Student: The target is serine acetyltransferase from Bacteroides. Its site is mostly loops, including the C-terminal tail, and the binder is an antibody Fv.

Target sequence: MKFEHYNTRNGSEIDIPIPTSYRDCLELLKSDYFRIFGRVDSLGVIWLKSFRDRALKHLFWLRFASYRGCFYPICKLRHEHYKLKYDCRVHAGSKIGYGLYLGHAMSMCVSIRCIIGNNVNLSQMSNIGTNEGNQAIIGNNVYIGPMTCLIEGVHIGENSLIGAGSIVTKDVYSNSTVVGNPGRVIGENKHPEYIQNRWLIKR

Starting binder: VH: QVQLVQSGAEVKKPGASVKVSCKASGYDLMKAATHWVRQAPGQGLEWIGEFIVYQDDANYNEKFKSKATMTVDTSTNTAYMELSSLRSEDTAVYYCASTGNRSTQYFMEYWGQGTLVTVSS VL: DIQMTQSPSSLSASVGDRVTITCSASSSNSYFYWYQQKPGKAPKLLIYDASKRLSGVPSRFSGSGSGTDYTFTISSLQPEDIATYYCQQDSKDPSTFGQGTKVEIK

Backbone model:
Amino acid sequence: MKFEHYNTRNGSEIDIPIPTSYRDCLELLKSDYFRIFGRVDSLGVIWLKSFRDRALKHLFWLRFASYRGCFYPICKLRHEHYKLKYDCRVHAGSKIGYGLYLGHAMSMCVSIRCIIGNNVNLSQMSNIGTNEGNQAIIGNNVYIGPMTCLIEGVHIGENSLIGAGSIVTKDVYSNSTVVGNPGRVIGENKHPEYIQNRWLIKR
Amino acid sequence: QVQLVQSGAEVKKPGASVKVSCKASGYDLMKAATHWVRQAPGQGLEWIGEFIVYQDDANYNEKFKSKATMTVDTSTNTAYMELSSLRSEDTAVYYCASTGNRSTQYFMEYWGQGTLVTVSS
Amino acid sequence: DIQMTQSPSSLSASVGDRVTITCSASSSNSYFYWYQQKPGKAPKLLIYDASKRLSGVPSRFSGSGSGTDYTFTISSLQPEDIATYYCQQDSKDPSTFGQGTKVEIK
């Protein structure tokens, strides 16, 4: 596993795992699976459960398509298929941390240039945009509520909660709750329990 | 409320073994890291190791690698540390500590009350 | 192993005094913690990541520093602050603690 280091403009630090083998892909998939089920199972069990869980099915092929190995063409094809089938545009080419949670895995549009930290929740109908000079960066342990839009390449500080239906146009400091259109900080994050089954990232 | 309750004090002879228990309540030990730390009488703190069950990852301080064995019973939400081939210098208070499984990942926020292990002939 | 050296080994100060404890590491660190331990009790985490106060810790406790040199400060010493204080690094295995600083009231 190779790591890339990123910072949000507000100083949140993010280490993004980059798989260098299919064993690394499986580790990332196990971290996503843990976010859903609160345990780790073998590849075979994870594969069987993916037939009954659309978020897990999408993550399965996303993680294996994130490494350019000998099976890349078929993994990429399967990943593109489920992006279309589920209308869930979260890309294997993006920089994505451990333990991604896809709430209902539907109607999502996340820029491939977006950097997604560790233990992030993306809820249904969420949208994250970027621009040429400004990549969106989502800090570790960020909850992004349903029906949200994060635009203009905003940086979301770690441990923040973006409330349902919010339109976020400006950077968000760590440990904040943001609601409304335009999104405004209304206080600290009072619901850290919304990020369940966190994957511990060893140093 | 998060709580760690350890087993009672033990008196052992040199060469014996001891198994210290640490029962967690208020969180799922399967989803957190558990650390073990010791403190000899009148001395400082020594880190023994950590265990993350769901990652199948036990990491021991090299000093204790042949002495200590960390295990977890997920059905009772209890962590264990077995110390083998006890010597008098192993006399110490042994603590378990945990990260919990909420907002913190790498630090020992929650501590057990400690278990005194006395090794004497 | 990273050696952690605290200074002073003990100190005695009056209620209301500013107390400073330093911790020097044998190599550079990223993850640094401060603990309070009262006699007969388990250590209590006060400061994580060198400068961040754990929830419920009084504002008179603070930490600072980076790299190899770290400082813990009690801005106004209170009678209940009588304890031994430890620094800890968790940047490199094995995690190591300082030898402790005993704080007493004159």
């Amino acid at each position: 596993m190779k790591f890339e280091h990123y910072n949000t403009r507000n100083g949140s630090e993010i280490d993004i795992p980059i798989p260098t083998s299919y064993r690394d892909c499986l580790e990332l998939l196990k971290s996503d699976y843990f976010r859903i089920f609160g345990r780790v199972d073998s590849l075979g069990v994870i594969w069987l459960k993916s037939f009954r869980d659309r978020a897990l099915k999408h993550l399965f092929w996303l993680r294996f398509a994130s490494y350019r190995g000998c099976f890349y063409p078929i993994c990429k094809l399967r990943h593109e298929h489920y992006k279309l089938k589920y209308d869930c545009r979260v890309h294997a080419g993006s920089k994505i941390g451990y333990g991604l949670y896809l709430g209902h895995a539907m109607s999502m549009c996340v820029s491939i240039r977006c950097i997604i930290g560790n233990n992030v929740n993306l809820s249904q109908m969420s949208n994250i945009g970027t621009n040429e000079g400004n990549q969106a960066i989502i800090g570790n342990n960020v909850y992004i509520g349903p029906m949200t839009c994060l635009i203009e390449g905003v940086h979301i500080g770690e441990n923040s909660l973006i409330g349902a239906g919010s339109i976020v146009t400006k950077d968000v400091y760590s440990n904040s709750t943001v609601v409304g259109n335009p999104g405004r900080v209304i206080g600290e994050n009072k619901h850290p329990e919304y990020i369940q089954n966190r994957w511990l990232i060893k140093r | 409320q998060v709580q760690l309750v350890q087993s009672g004090a033990e008196v052992k002879k040199p060469g014996a073994s001891v198994k210290v228990s640490c029962k967690a309540s208020g969180y799922d030990l399967m989803k957190a890291a558990t650390h073990w730390v010791r403190q000899a009488p009148g001395q400082g703190l020594e880190w023994i190791g950590e265990f993350i069950v769901y990652q199948d990852d036990a990491n021991y301080n090299e000093k204790f690698k042949s002495k200590a064995t960390m295990t977890v019973d997920t059905s009772t939400n209890t962590a264990y540390m077995e110390l083998s081939s006890l010597r008098s210098e192993d006399t110490a208070v042994y603590y378990c500590a945990s990260t919990g499984n909420r907002s913190t990942q790498y630090f020992m926020e929650y501590w057990g009350q400690g278990t005194l292990v006395t090794v004497s002939s | 192993d990273i050696q952690m050296t605290q200074s002073p080994s003990s100190l005695s100060a009056s209620v209301g005094d500013r107390v400073t404890i330093t911790c020097s590491a044998s190599s550079s660190n990223s993850y640094f913690y401060w603990y309070q331990q009262k006699p007969g009790k388990a250590p209590k985490l006060l400061i994580y990541d060198a400068s961040k106060r754990l929830s419920g810790v009084p504002s008179r406790f603070s930490g600072s520093g980076s790299g190899t040199d770290y400082t813990f400060t009690i801005s106004s010493l209170q009678p209940e602050d009588i304890a031994t204080y430890y620094c800890q690094q968790d940047s490199k295995d094995p995690s190591t603690f300082g030898q402790g600083t005993k704080v007493e009231i004159k």

Tutor: All structures and binding outcomes here are computed, not measured. Numbering is sequential along each chain, and binder residues are marked heavy or light. Each step alters the parent sequence, meaning the best design so far.

Student: What do heavy I52->E, Y54->V and T99->I do to binding?

Tutor: They greatly impair predicted binding. In the parent, heavy I52 rests against target L200 and K202, and heavy Y54 against target F34, W199 and L200. The variant cannot be placed reliably, so lost hydrophobic contact is only a possible cause.

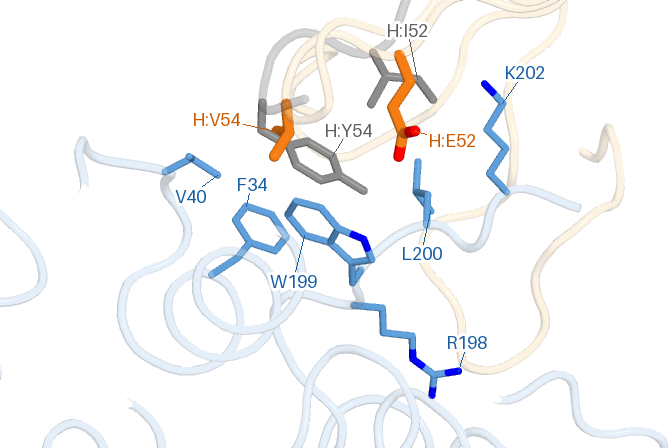
Heavy Y54->V and I52->E near target F34, W199, L200 and K202, with old side chains gray, new ones orange and target residues blue. Only one of the repeated predictions is pictured each time, with dashes for its possible hydrogen bonds; the text follows the consensus of the predictions, so the two can differ.

Student: Up, down, or flat: how do heavy E50->Y, Y54->M and R102->H affect binding?

Tutor: Sharply down, in the prediction. The parent's heavy Y54 and R102 both hydrogen-bond to target R198, while heavy E50 grazes target K202. Those bonds may suffer, but no dependable complex emerges to show it.

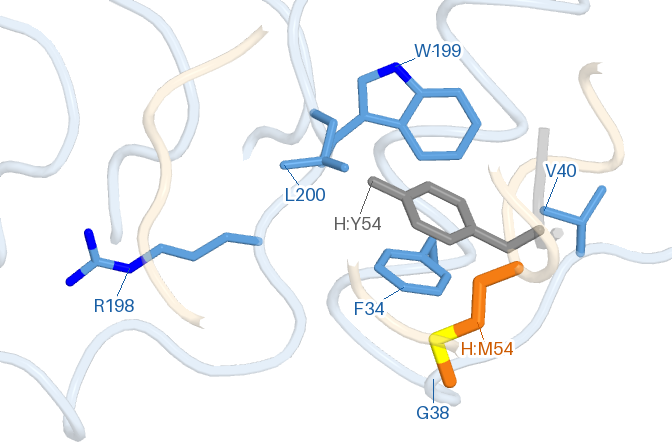
Heavy Y54->M near target F34, R198, W199 and L200.

Student: Is binding diminished with heavy A32->I, I52->F and Q105->D?

Tutor: Yes, predicted binding is greatly diminished. All three original residues lie by target L200, though only heavy I52 makes substantial contact. Larger side chains might crowd that leucine, but the variant's placement is uncertain.

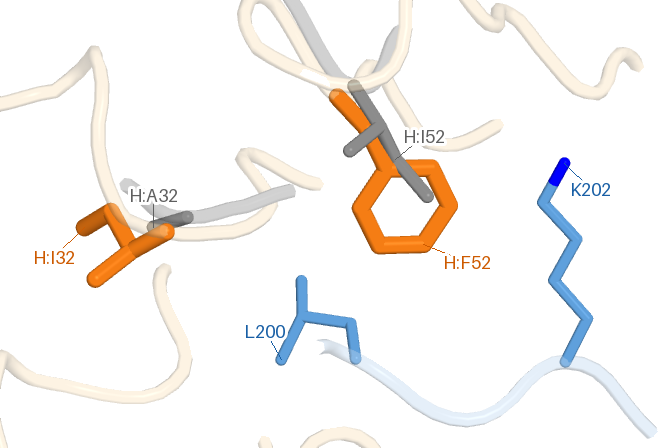
Heavy I52->F and A32->I near target L200 and K202.

Student: Is the binder improved by heavy A32->V, T104->D and Y106->T?

Tutor: It appears so in the prediction, and this becomes the parent sequence. The binder shifts. Heavy D104 forms a salt bridge with target R198, where threonine had no lasting contact, and heavy 106 trades target R203 for L200. Heavy S103 gains contacts with target F34 and the R198 backbone, while heavy V32 has no stable partner. The charge pairing plausibly helps, though no change is tested alone.

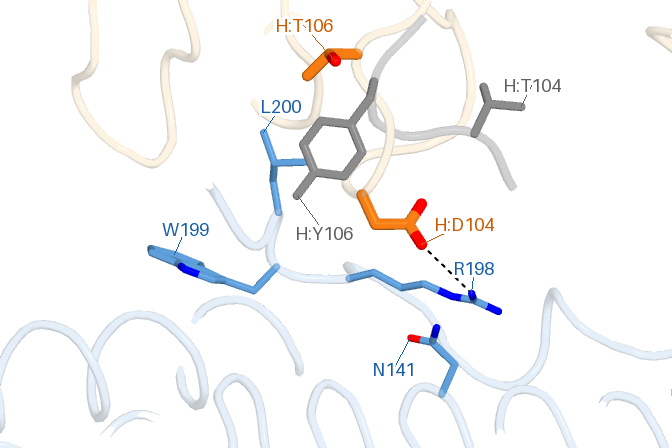
Heavy Y106->T and T104->D near target R198 and L200, with the old binder overlaid on the new placement.

Student: Up, down, or flat after heavy I52->G, Y54->F, S103->T and T106->G?

Tutor: Far down, as computed, with no trustworthy placement. Heavy I52 and T106 both lean on target L200 in the parent, and heavy Y54 and S103 on target F34. The glycines probably strip away the leucine's cover and may loosen the loops.

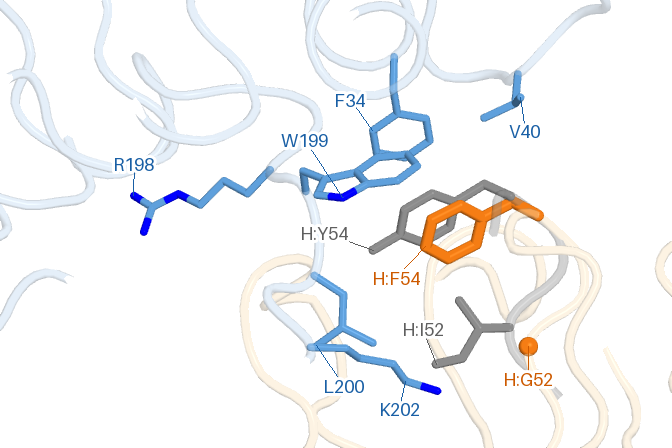
Heavy Y54->F and I52->G near target F34, W199 and L200.

Student: Explain what heavy M30->F, Y54->L and Q55->N do.

Tutor: They severely impair modelled binding. The parent's heavy Y54 and Q55 touch target W199 and hydrogen-bond to the L200 backbone, while heavy M30 skims target G38. Leucine's side chain cannot make that bond and asparagine may fall short, though no reliable structure confirms this.

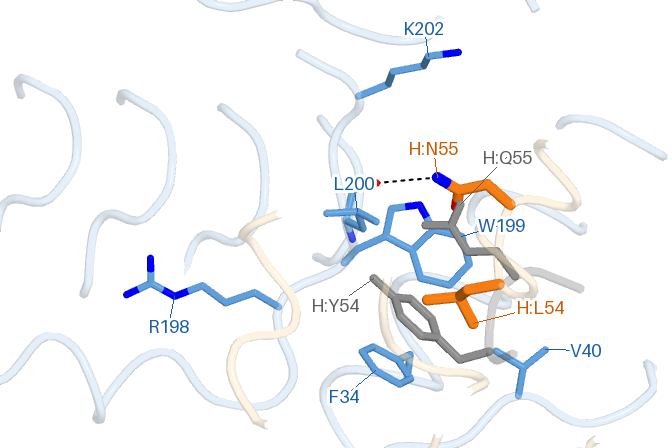
Heavy Y54->L and Q55->N near target F34, W199 and L200.

Student: Which way does binding go with heavy K31->Q, Q55->L and D57->N?

Tutor: Steeply down, by prediction. The parent has hydrogen bonds from heavy K31 to target N197 and heavy Q55 to target L200, plus a salt bridge from heavy D57 to target K202. Disturbing these together may be the cost, but the variant's arrangement is unresolved.

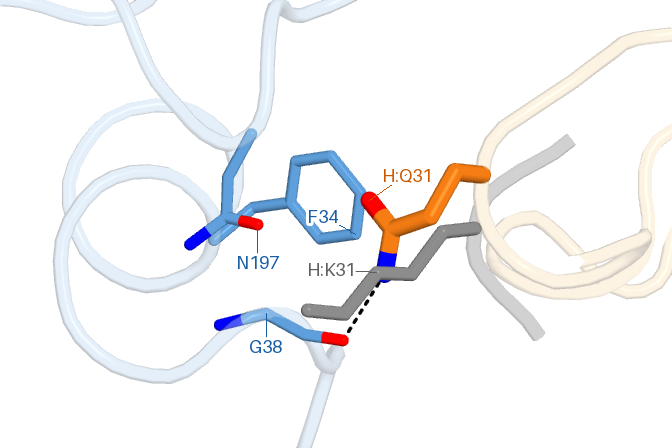
Heavy K31->Q near target F34, G38 and N197.

Student: Do heavy Y54->F, T99->N and R102->T, with light N29->D, diminish binding?

Tutor: No, predicted binding is enhanced, and all four carry forward. Heavy F54 gives up a hydrogen bond but nestles against target F34, W199 and L200. Heavy T102 touches target P192 and bonds through its backbone to target R198, probably relieving repulsion between two arginines. Heavy D104 exchanges its salt bridge for hydrogen bonds to target N141 and I201, and heavy S103 loses its earlier gains. Heavy N99 and light D29 make little or no contact.

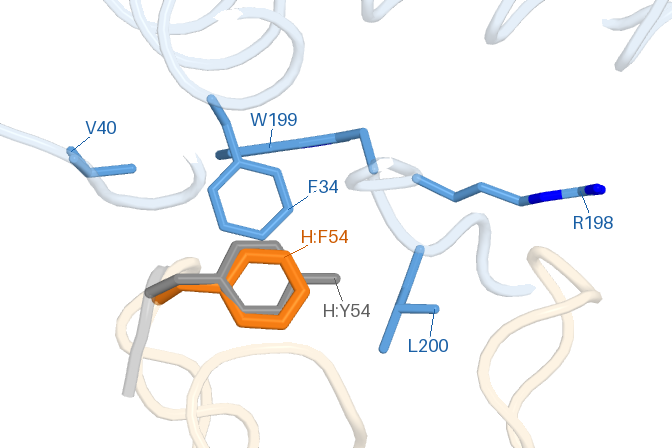
Heavy Y54->F near target F34, W199 and L200.

Student: Is the binder improved by heavy I52->Y, F54->Y, D57->I and D104->N?

Tutor: It appears not; predicted binding worsens greatly. The changes put bulk beside target L200, remove the acid paired with target K202 and alter the partner of target N141. Without a credible complex, the cause stays open.

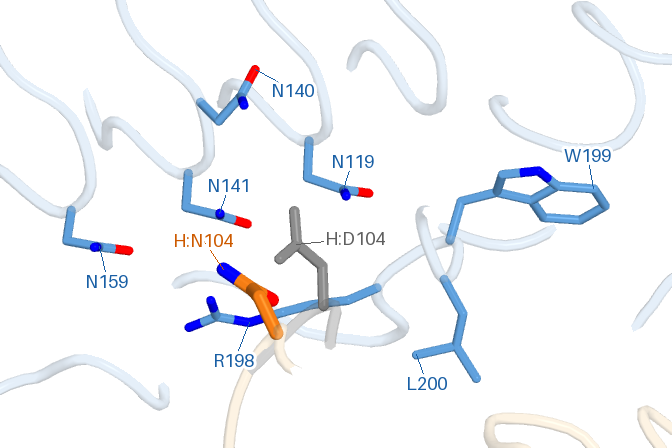
Heavy D104->N near target N141 and R198, with the variant overlaid on the earlier design's placement.

Student: Up, down, or flat after heavy F54->Y, D57->S, D104->N and T106->D?

Tutor: Far down, in the model. The binder shifts, and heavy N104 lacks the bonds to target N141 and I201. Heavy S57 holds target K202 by a hydrogen bond instead of a salt bridge, and heavy K31 slips off target F34 and G38. Heavy D106 sets a charge against nonpolar target L200, likely a poor match. Heavy Y54 regains its bond to that residue's backbone, evidently without compensating.

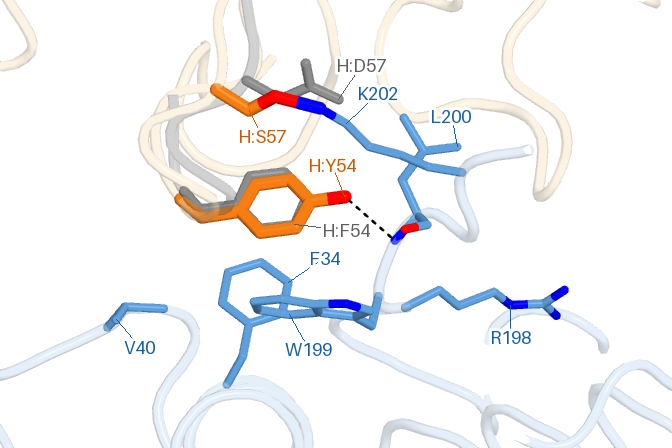
Heavy F54->Y and D57->S near target F34, W199, L200 and K202.

Student: What do heavy N101->E and Q105->K, with light P94->Y, do?

Tutor: They enhance predicted binding, giving a new parent sequence. The new residues hardly meet the target, and heavy 105 loses a hydrogen bond to target R203. Elsewhere, light Y31 bonds to target D15 and the light S91 backbone to target K202, while losses include the heavy D57 salt bridge. The benefit may be indirect.

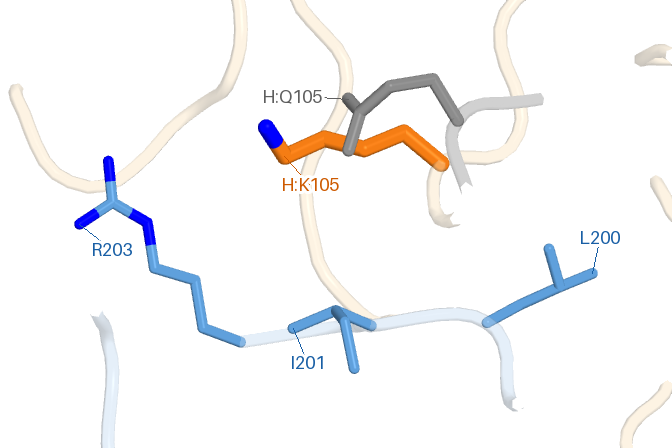
Heavy Q105->K near target L200, I201 and R203.

Student: How do heavy F54->M, Q55->M and D104->T move binding?

Tutor: Strongly down, as predicted. Heavy M54 keeps the ring's partners, but heavy M55 loses the hydrogen bond to the target L200 backbone, heavy T104 loses that to target N141, and heavy I52 moves from target L200 to K202. This suggests that nonpolar contact cannot replace those bonds.

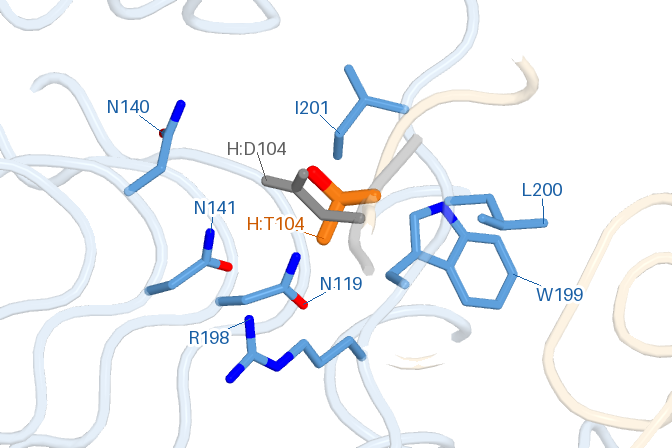
Heavy D104->T near target N141, R198 and I201.

Student: Is binding diminished with heavy K31->R and S103->H, plus light S91->I?

Tutor: Yes, predicted binding is diminished. Heavy R31 keeps the bond to target N197 but leaves target F34, and light I91 loses the backbone bond to target K202. Either loss could matter, while heavy 103 remains peripheral.

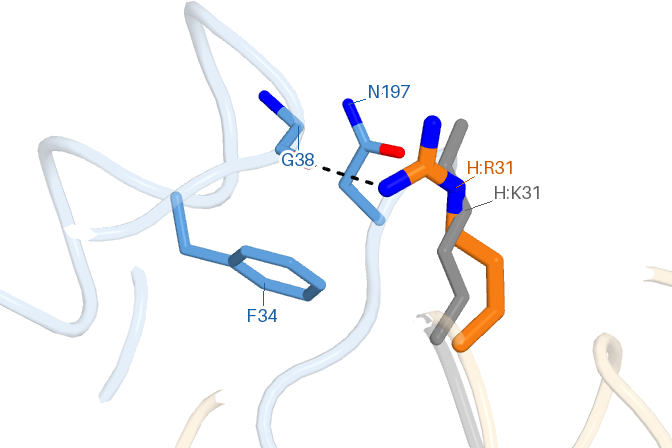
Heavy K31->R near target F34, G38 and N197.

Student: Is the binder improved by heavy F54->K and S103->Y, with light Y31->K and K52->F?

Tutor: It appears not; computed binding is much worse. Heavy K54 keeps only target F34, and light F52 touches target E13 instead of forming a salt bridge with E158. Light K31 pairs with target D15 but sits near target R203, which may repel it. Heavy K31 also loses its contacts, and heavy Y103 merely brushes target L200.

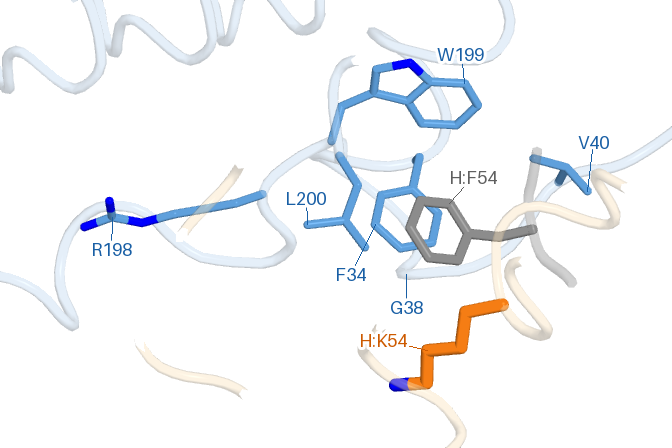
Heavy F54->K near target F34, W199 and L200.

Student: Up, down, or flat after heavy D28->S and D57->I, with light F32->L?

Tutor: Up, by prediction, so this becomes the parent sequence. Heavy 57 only grazes target K202 before and after, and the other two have no persistent contact. Heavy T106 gains a hydrogen bond to target K202, but the changed residues' own contacts do not explain the result.

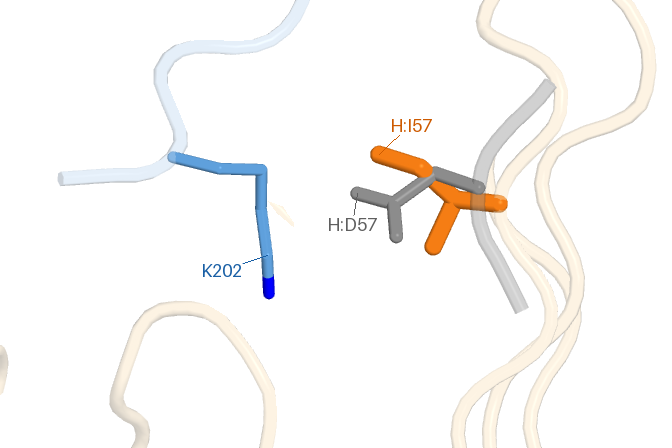
Heavy D57->I near target K202.

Student: Explain what heavy F54->V and T102->Q, with light Y31->F, do.

Tutor: They leave predicted binding about unchanged, so the parent stays. Heavy V54 retains only target F34, heavy Q102 preserves threonine's contacts, and light F31 still lies against target R203 but loses its hydrogen bonds. A new contact between heavy M30 and target R39 may offset some of the loss.

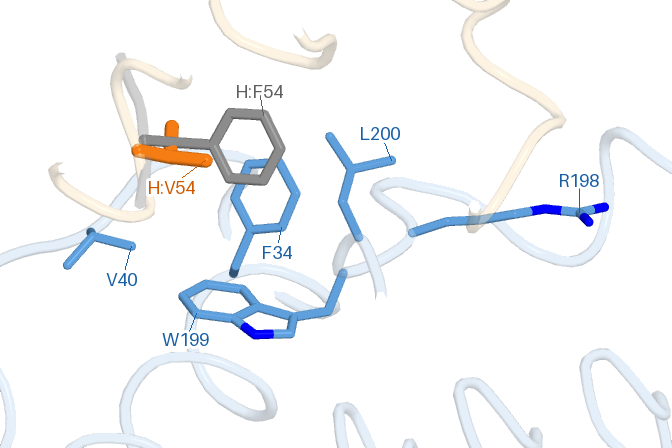
Heavy F54->V near target F34, W199 and L200.

Student: Which design is best overall?

Tutor: The parent sequence formed by adding heavy D28->S and D57->I with light F32->L. Its predicted binding is far better than the start's, and its interface is modelled with confidence.

Final binder: VH: QVQLVQSGAEVKKPGASVKVSCKASGYSLMKVATHWVRQAPGQGLEWIGEFIVFQDIANYNEKFKSKATMTVDTSTNTAYMELSSLRSEDTAVYYCASNGETSDKTFMEYWGQGTLVTVSS VL: DIQMTQSPSSLSASVGDRVTITCSASSSDSYLYWYQQKPGKAPKLLIYDASKRLSGVPSRFSGSGSGTDYTFTISSLQPEDIATYYCQQDSKDYSTFGQGTKVEIK

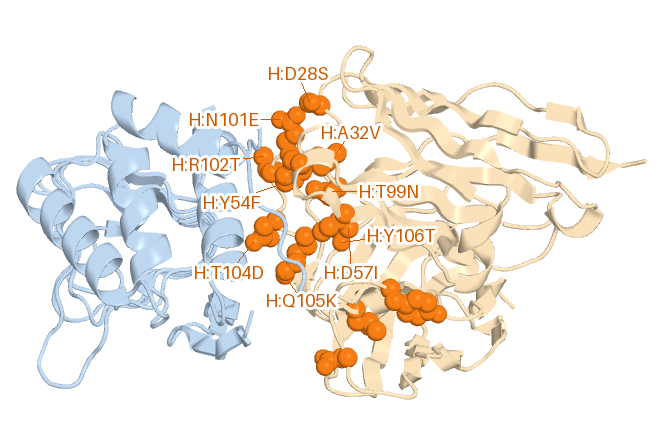
The whole final complex, with the target pale blue, the binder pale orange and side chains that differ from the start as orange spheres.

Student: What does this target want from a binder?

Tutor: The predictions favor uncharged cover over target F34, W199 and L200, supplied by heavy I52, F54 and T106. The ring seems dispensable, since heavy V54 is tolerated in one combination. They also favor hydrogen bonds around that patch: heavy K31 to target N197, heavy Q55 to the target L200 backbone, the heavy T102 backbone to target R198, and heavy D104 to target N141 and I201.

Complementary charges complete the modelled interface, with heavy E50 and light D90 at target K202, and light K52 at target E158. An aromatic at light 31 lies against target R203.

The predictions argue against replacing heavy K31, I52, Q55 or D104, against charges at heavy 54 or 106, and against positive side chains at heavy 102 or light 31, beside the target's arginines. Because the changes always come in groups, each of these preferences is an inference.